Designing a nanobody against the antitoxin HigA

The target was HigA, an HTH-type transcriptional regulator and antitoxin from Cytophagales.

Target sequence: MDNLESENHYKMALKKVRELMKLRPQKGSVEGDEMDMLVTLIEAYESIHVPMQSSDPIAFLKFKMEQENLKQKDLIPYIGDKTKVSKVLNHRQELTVTMIQRLSKGLNIPINFLIPVL

Starting nanobody, numbered sequentially along the chain: EVQLVESGGGLVQPGGSLRLSCAASDYTSSIYLMGWYRQAPGKGREFVAAIMGRITTFYADSVKGRFTISRDNSKNTVYLQMNSLRAEDTAVYYCAAWGAGPNSEWYWGQGTQVTVSS

Modelled complex:
Amino acid sequence: MDNLESENHYKMALKKVRELMKLRPQKGSVEGDEMDMLVTLIEAYESIHVPMQSSDPIAFLKFKMEQENLKQKDLIPYIGDKTKVSKVLNHRQELTVTMIQRLSKGLNIPINFLIPVL
Amino acid sequence: EVQLVESGGGLVQPGGSLRLSCAASDYTSSIYLMGWYRQAPGKGREFVAAIMGRITTFYADSVKGRFTISRDNSKNTVYLQMNSLRAEDTAVYYCAAWGAGPNSEWYWGQGTQVTVSS
């Protein structure tokens, strides 16, 4: 409820900041003020909802994909062929150590986010 | 006031790699986002990559998969690892930082030249 609505606002903020980065908002503009607000909202959300460890590495991976506008094909270098990527993203196959290493290096993900919380 | 210093530019052949660094000499809590823009001769500055918060990164489509932005929290330094460089990546690369507050503003470094030529 509140968490879902808050998560939706967070995702919208990420998308909007990505677009604002391309426009390079100017000092004192409406876009600059909007970017300030969105950056603050993103940081606040992450400080509460993005722990140092992840309970669902696949959910985090999907989050990074959306953030960077990546498609399943873009994961092939790290995970394997299209079928294996699909299996991993749908929790039908666990991430291997090799996949975790490649994803961490390739997507700049701290490795602890790709290892399940104990 | 934040002062940004870039380093790591140079001349490299197509397919090569470079790593840019940007150190913030007067870092404050009002900086939420750091990143890179580039400017090729005769063109405006275009967004390359940015990092904010704990996990959030943004990339321009033209560099996705080839460039990786990262940060060293202990040194207030942001890095841009550029792999598989192409002639079209030739530009002056500027470190940029966005501050929050009533006078939102970009802070810019002086730029470092990256030249990709055979």

All the structures and effects on binding described here were predicted by computer, and none was measured in a laboratory.

The first step put glutamine in place of the binder's Leu33, in the CDR1 loop, and lysine in place of Arg54, in CDR2. The leucine had rested on target Met21, and the arginine had hydrogen-bonded to target Glu46 and Val50. Predicted binding fell below that of the starting design, which remained the incumbent. The model could not place the variant reliably, so there were no contacts to explain the loss.

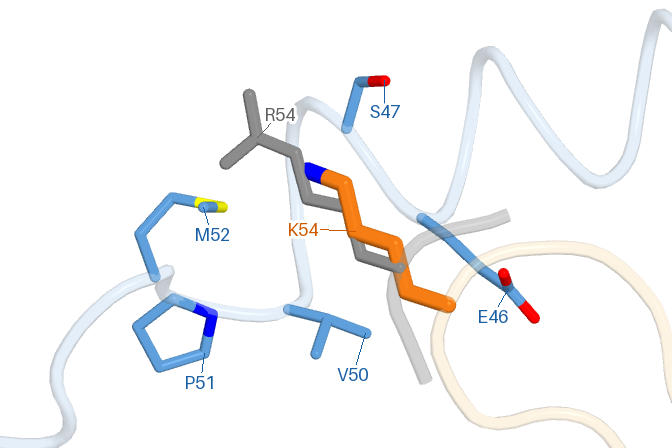
Lysine (orange) in place of binder Arg54 (gray), with target residues including Glu46 and Val50 in blue. Only one of the repeated predictions is pictured each time, with dashes for its possible hydrogen bonds; the text follows the consensus of the predictions, so the two can differ.

Next came isoleucine in place of Leu33, the binder residue lying against target Met21. The model expected binding to hold, and the incumbent stayed. Isoleucine touched the same methionine, suggesting that either hydrophobic side chain could serve.

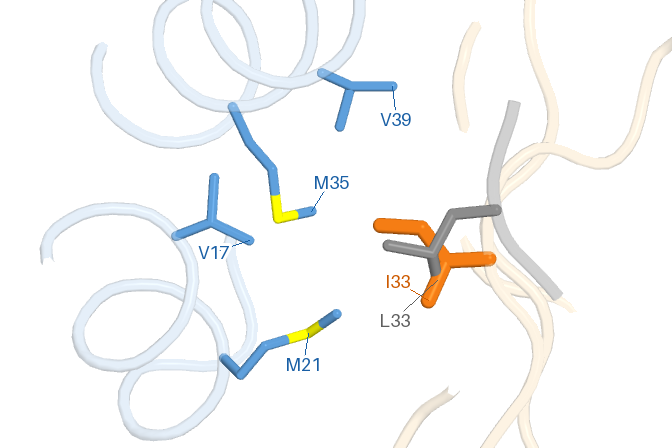
Isoleucine in place of Leu33, with target Met21, Met35 and Val39.

The third step put valine in place of Ile55, tyrosine in place of Phe58 and, in CDR3, glycine in place of Ser104. On the target, the old residues had respectively met a hydrophobic patch around Val50, the helix bearing Leu14 and Val17, and Asp36. The computed verdict was neutral, so nothing was kept. Valine retained most of the patch, while tyrosine and glycine hydrogen-bonded to target Leu14 and Lys27, perhaps offsetting the lost bond to Asp36.

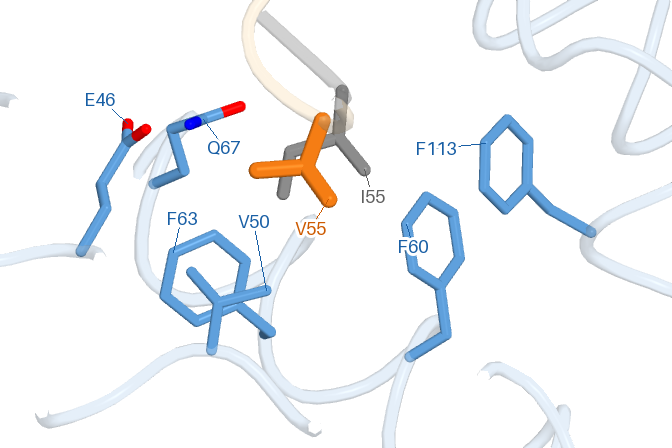
Valine in place of Ile55, with target Val50, Phe60 and Phe63.

Arginine in place of Tyr32, leucine in place of Met52 and valine in place of Ile55 followed. The tyrosine and methionine had touched target Val39, and the isoleucine the Val50 patch. This yielded a binder predicted to grip more firmly, and it became the incumbent. Arg32 kept the Val39 contact and formed a salt bridge with target Glu43, which Leu52 also reached, while Val55 stayed on its patch. The charge pairing plausibly helped, though no change was isolated.

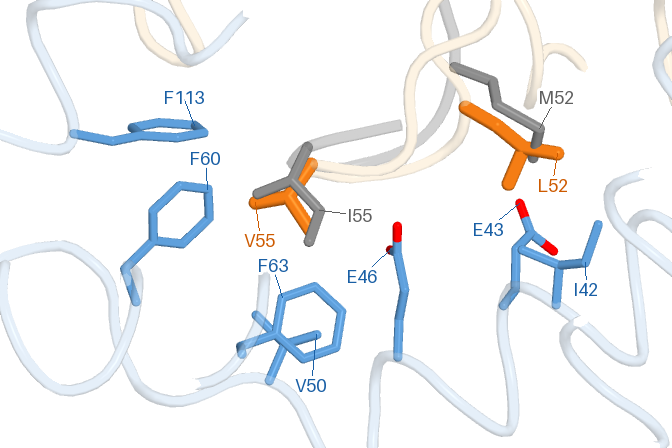
Valine in place of Ile55 and leucine in place of Met52, with target Ile42, Glu43 and Val50.

The fifth step put leucine in place of Arg32, isoleucine in place of Leu33 and asparagine in place of Thr56. The old residues' target partners had included Glu43, Met21 and Glu46, respectively. The prediction placed this variant below the incumbent. Ile33 and Asn56 kept those partners, but Leu32 could only lie against the glutamate, making the lost salt bridge a likely cause.

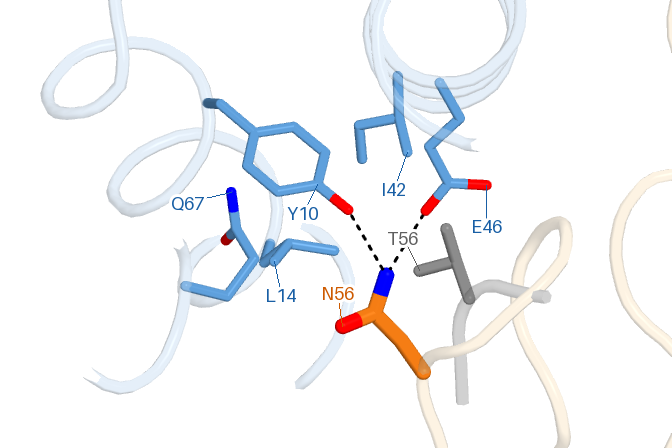
Asparagine in place of Thr56, with target Tyr10, Leu14 and Glu46.

Glutamine was then tried in place of Glu105, a CDR3 residue that had only grazed target Lys27. The model expected little difference, and the change was dropped. Glutamine settled against the lysine, so a negative charge seemed dispensable there.

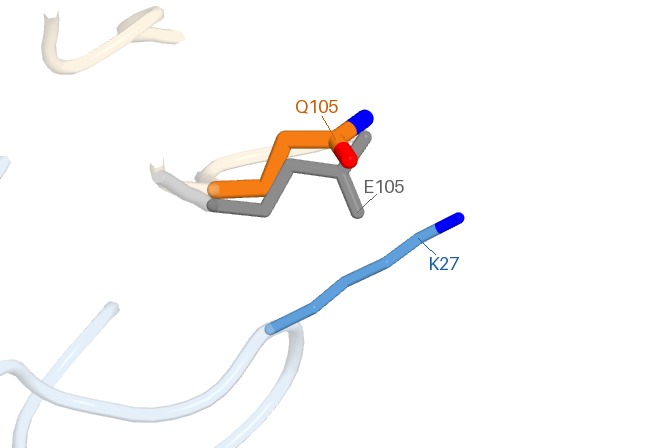
Glutamine in place of Glu105 near target Lys27, with the old binder overlaid on the new pose.

The seventh step put isoleucine in place of Ala50, which had touched target Met21 from CDR2. The change was computed to be inconsequential and was not kept. The larger side chain found no new partner, which may be why its bulk earned nothing.

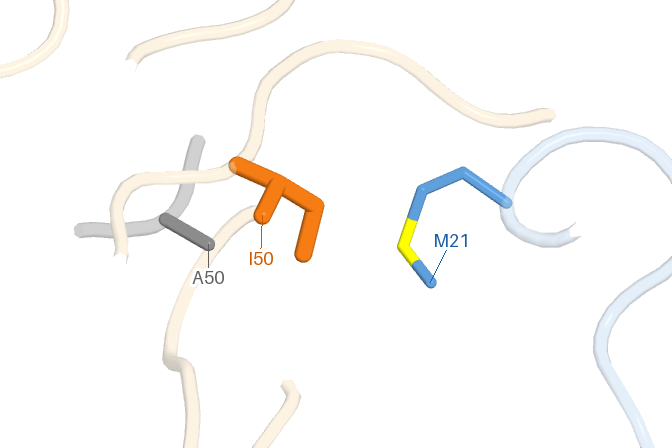
Isoleucine in place of Ala50, with target Met21.

Histidines then went in place of Leu52 and Tyr59, and tyrosine in place of Ala100. Leu52 had lain on target Val39, Ile42 and Glu43, the Tyr59 backbone had bonded to target Arg18, and Ala100 had lacked a regular partner. The modelled grip was about as firm as before, so the incumbent stood. His52 and Tyr100 both hydrogen-bonded to Glu43, but His59 only brushed Arg18 and binder Val55 left target Val50. Gains and losses may have cancelled.

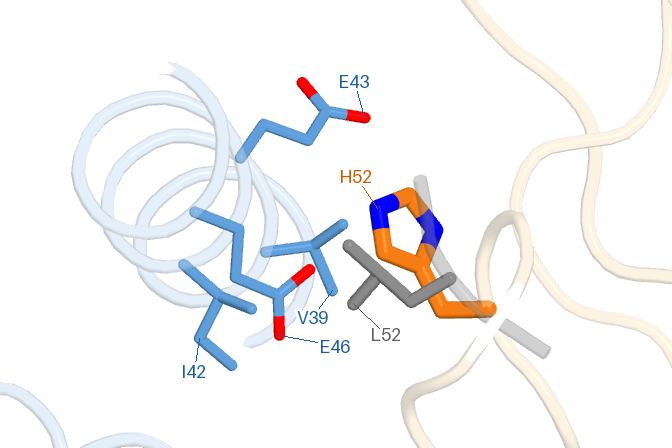
Histidine in place of Leu52, with target Val39, Ile42 and Glu43.

The ninth step put leucine in place of Phe58, whose ring had covered target Leu14, Val17 and Arg18. The prediction placed it above the incumbent, and it was carried forward. Leucine kept Leu14 and Val17 but released Arg18, while binder Arg32 gained a salt bridge to target Asp36. The smaller side chain may have let the binder seat better against the helices.

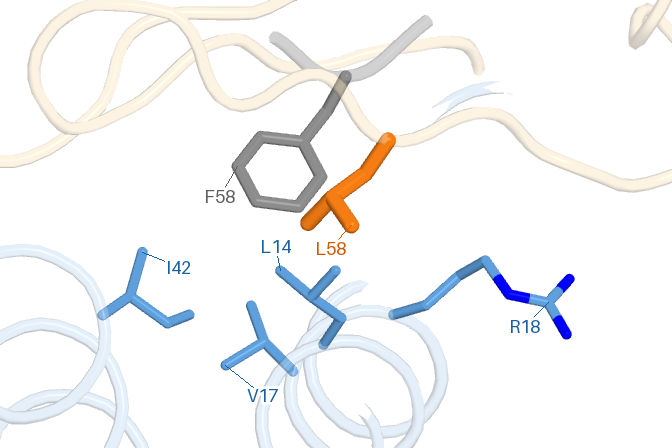
Leucine in place of Phe58, with target Leu14, Val17 and Arg18.

CDR2 next received threonine in place of Val55, glutamine in place of Thr56 and tyrosine in place of Thr57. Val55 had touched target Glu46 and Val50, Thr56 had engaged target Tyr10, Ile42 and Glu46, and Thr57 had made no lasting contact. The model expected binding to fall sharply. Thr55 bonded to Tyr10 and Glu46, and Tyr57 reached target Pro110, but Gln56 lost Ile42 and Glu46, and binder Leu58 came off its helix. The new contacts apparently could not replace the loop's earlier fit.

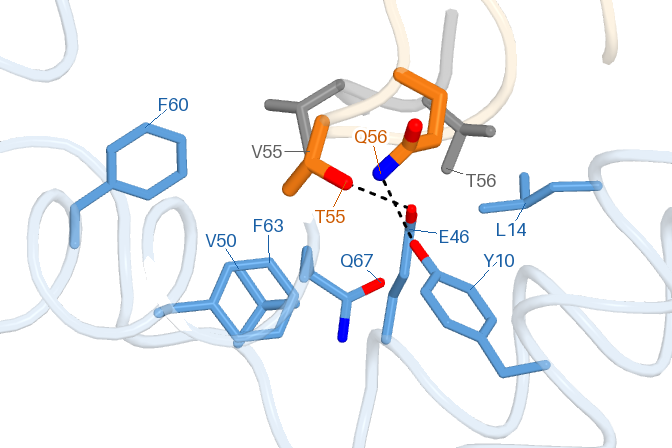
Threonine in place of Val55 and glutamine in place of Thr56, with target Tyr10, Glu46 and Val50.

The eleventh step put phenylalanine in place of Trp106 in CDR3. The tryptophan had leaned on target Met21 and Met35 and hydrogen-bonded to the backbone of target Pro25. The predicted verdict was neutral, and tryptophan stayed. Phenylalanine could not make that bond but lay against target Met21, Arg24 and Pro25, suggesting that an aromatic ring was enough.

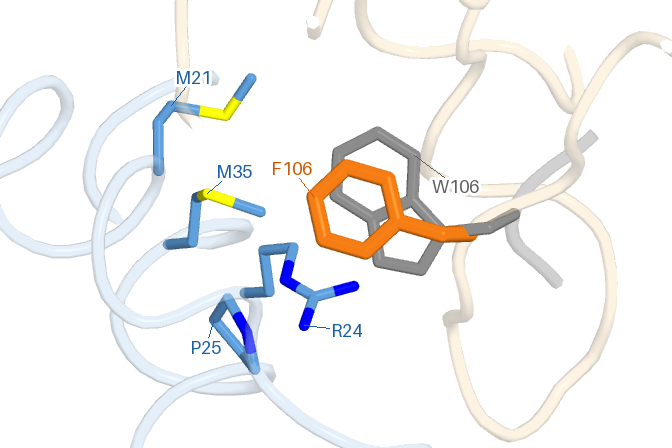
Phenylalanine in place of Trp106, with target Met21, Arg24 and Pro25.

Tyrosine in place of Val55 was then paired with serine in place of Trp98. The valine had met target Glu46 and Val50, while the CDR3 tryptophan had spanned the target's Pro25 loop and the helix bearing Met35 and Asp36. The resulting binder was predicted to grip less firmly. Tyr55 kept Glu46 but lost Val50, Ser98 found no stable partner, and the whole binder shifted. Removing so broad a ring probably contributed, although the tyrosine may have too.

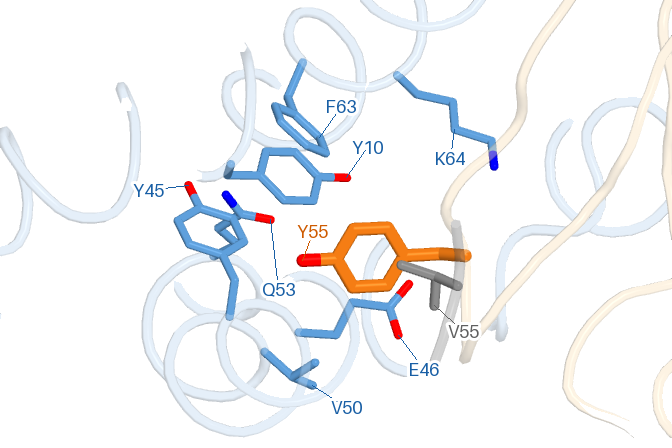
Tyrosine in place of Val55, with target Glu46, Val50 and Phe63.

The thirteenth step put serine in place of Arg32, arginine in place of Gly53 and phenylalanine in place of Trp98. Arg32 had bridged target Asp36 and Glu43, Gly53 had skimmed target Glu43 and Glu46, and Trp98 had hydrogen-bonded to Asp36. The prediction put the variant far below the incumbent. Ser32 hardly reached the target, and Phe98 lost both the hydrogen bond and the target's Pro25 loop. A new salt bridge from Arg53 to Glu43 apparently could not compensate.

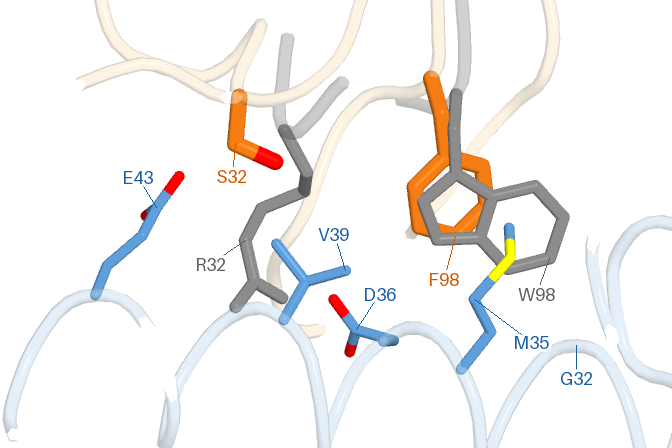
Phenylalanine in place of Trp98 and serine in place of Arg32 near target Met35, Asp36 and Glu43, with the old binder overlaid on the new pose.

Next came lysine in place of Arg32, the partner of target Asp36, Thr40 and Glu43, and leucine in place of Trp106, which had met target Met21, Pro25 and Met35. The model expected binding to weaken. Lysine still paired with Glu43 but missed Asp36 and Thr40, and leucine touched only target Arg24. Arginine's forked tip can engage more partners than lysine's single amine, but the lost aromatic ring could also have been responsible.

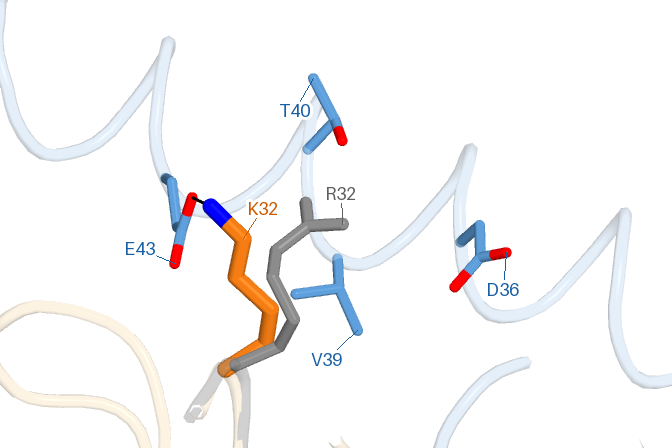
Lysine in place of Arg32, with target Asp36, Thr40 and Glu43.

The fifteenth step put isoleucine in place of Val55 and phenylalanines in place of Leu58 and Trp106. Their target contacts had included Val50, Val17 and Met21, respectively. The combination was computed to be detrimental. On the target, Ile55 reached Phe60 and Phe113, Phe58 regained Arg18, and Phe106 met Arg24. However, binder Arg32 lost target Asp36 and binder Arg54 lost hydrogen bonds, hinting that a bulkier CDR2 disturbed the polar contacts.

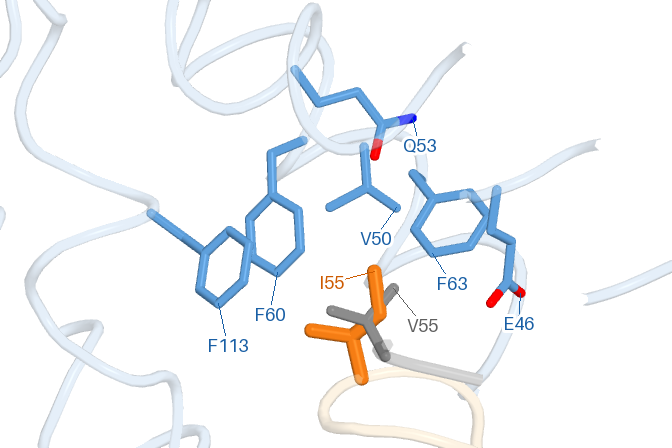
Isoleucine in place of Val55, with target Val50, Phe60 and Phe113.

Serine in place of Arg32 was then tried alone, at the position that had engaged target Asp36, Val39, Thr40 and Glu43. It yielded a binder with a looser predicted grip. Serine only grazed Val39 and Glu43, which pointed to the value of arginine's reach and charge. The loss was smaller than in the thirteenth step, so the other changes there had probably added harm.

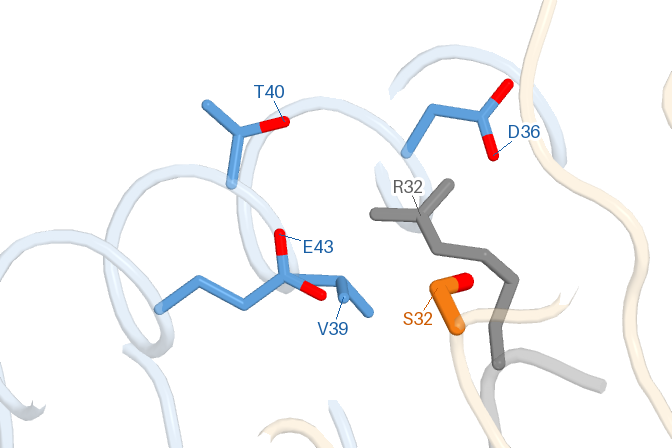
Serine in place of Arg32, with target Asp36, Val39, Thr40 and Glu43.

The seventeenth step put isoleucine in place of Leu33, still resting on target Met21, and glycine in place of Ala100, which had no consistent contact. The prediction placed the pair above the incumbent, and both were kept. Ile33 now touched target Met21, Met35 and Val39, while Gly100 remained without a partner. Broader hydrophobic contact may have helped, but isoleucine alone had been neutral earlier, so glycine's flexibility or the intervening changes may also have mattered.

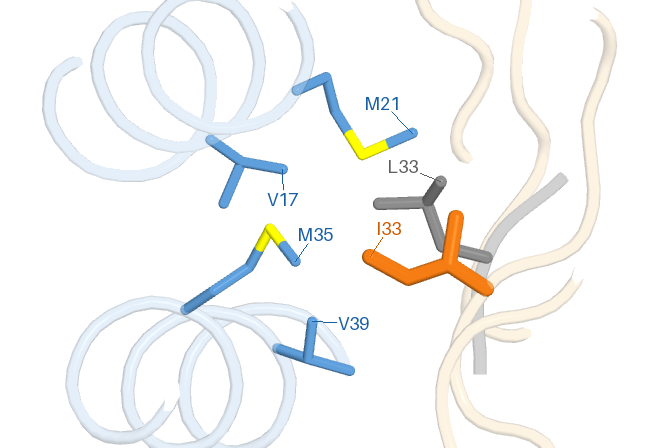
Isoleucine in place of Leu33, with target Val17, Met21, Met35 and Val39.

Phenylalanines in place of Leu58 and Trp106 came next, with glutamine in place of Glu105. The leucine had touched target Val17, the tryptophan had bonded to target Pro25, and the glutamate had formed a salt bridge with target Lys27. The model expected binding to fall. Phe58 spread onto target Leu14 and Arg18, while Phe106 and Gln105 stayed in contact without the hydrogen bond or salt bridge. Given the earlier single changes, Phe58 was the likeliest cause.

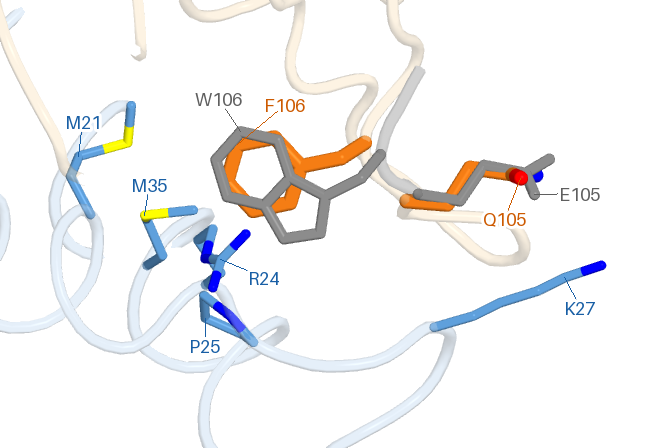
Phenylalanine in place of Trp106 and glutamine in place of Glu105, with target Arg24, Pro25 and Lys27.

The nineteenth step put only phenylalanine in place of Trp106, which had lain against target Met21, Arg24, Pro25 and Met35. The computed verdict was neutral, and the incumbent stayed. Phenylalanine kept those neighbours without the bond to Pro25, again suggesting that the ring mattered more than the bond.

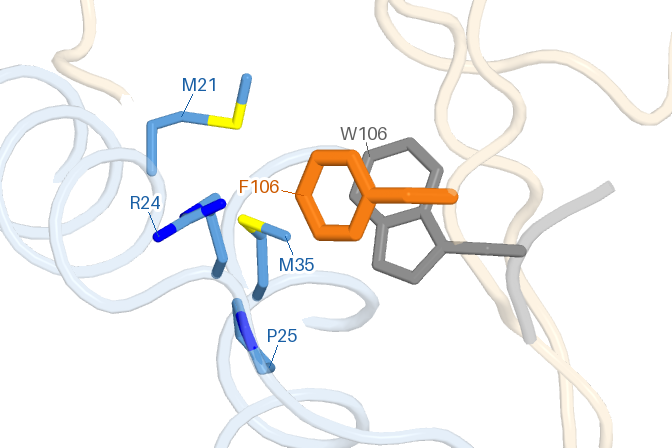
Phenylalanine in place of Trp106, with target Met21, Arg24, Pro25 and Met35.

The best design was the one from the seventeenth step, carrying Arg32, Ile33, Leu52, Val55, Leu58 and Gly100. It was predicted to bind far better than the starting nanobody, with moderate confidence in the modelled interface.

Final sequence: EVQLVESGGGLVQPGGSLRLSCAASDYTSSIRIMGWYRQAPGKGREFVAAILGRVTTLYADSVKGRFTISRDNSKNTVYLQMNSLRAEDTAVYYCAAWGGGPNSEWYWGQGTQVTVSS

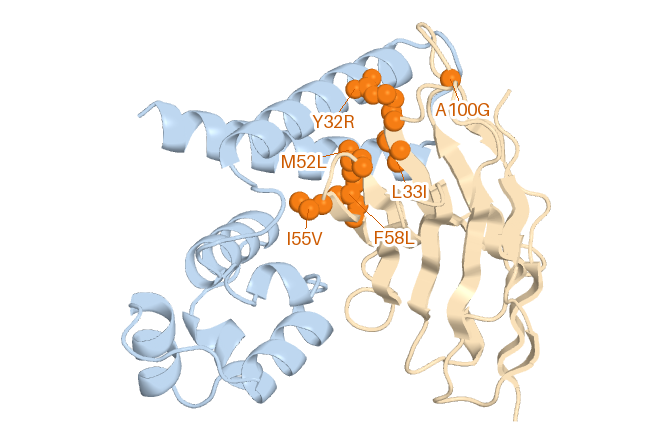
The whole final complex, with the target pale blue, the binder pale orange and the side chains that differ from the start as orange spheres.

Overall, the predictions favored arginine at binder position 32, where it could pair with both Asp36 and Glu43 on the target. They favored medium-sized aliphatic side chains against the target's hydrophobic spots: position 33 on Met21, 52 on Val39 and Ile42, 55 on Val50, and 58 on Val17. Among these, only leucine at 58 brought a predicted gain by itself. The favored CDR2 also kept Arg54 and Thr56 hydrogen-bonded to target Glu46.

In CDR3, the predictions favored tryptophan at 98 against target Met35 and Asp36, and either tryptophan or phenylalanine at 106. They argued against serine at 32 and phenylalanine at 58. Less certainly, because these changes came in groups, they also argued against shrinking Trp98, putting leucine or lysine at 32, or reworking positions 55 to 57 together.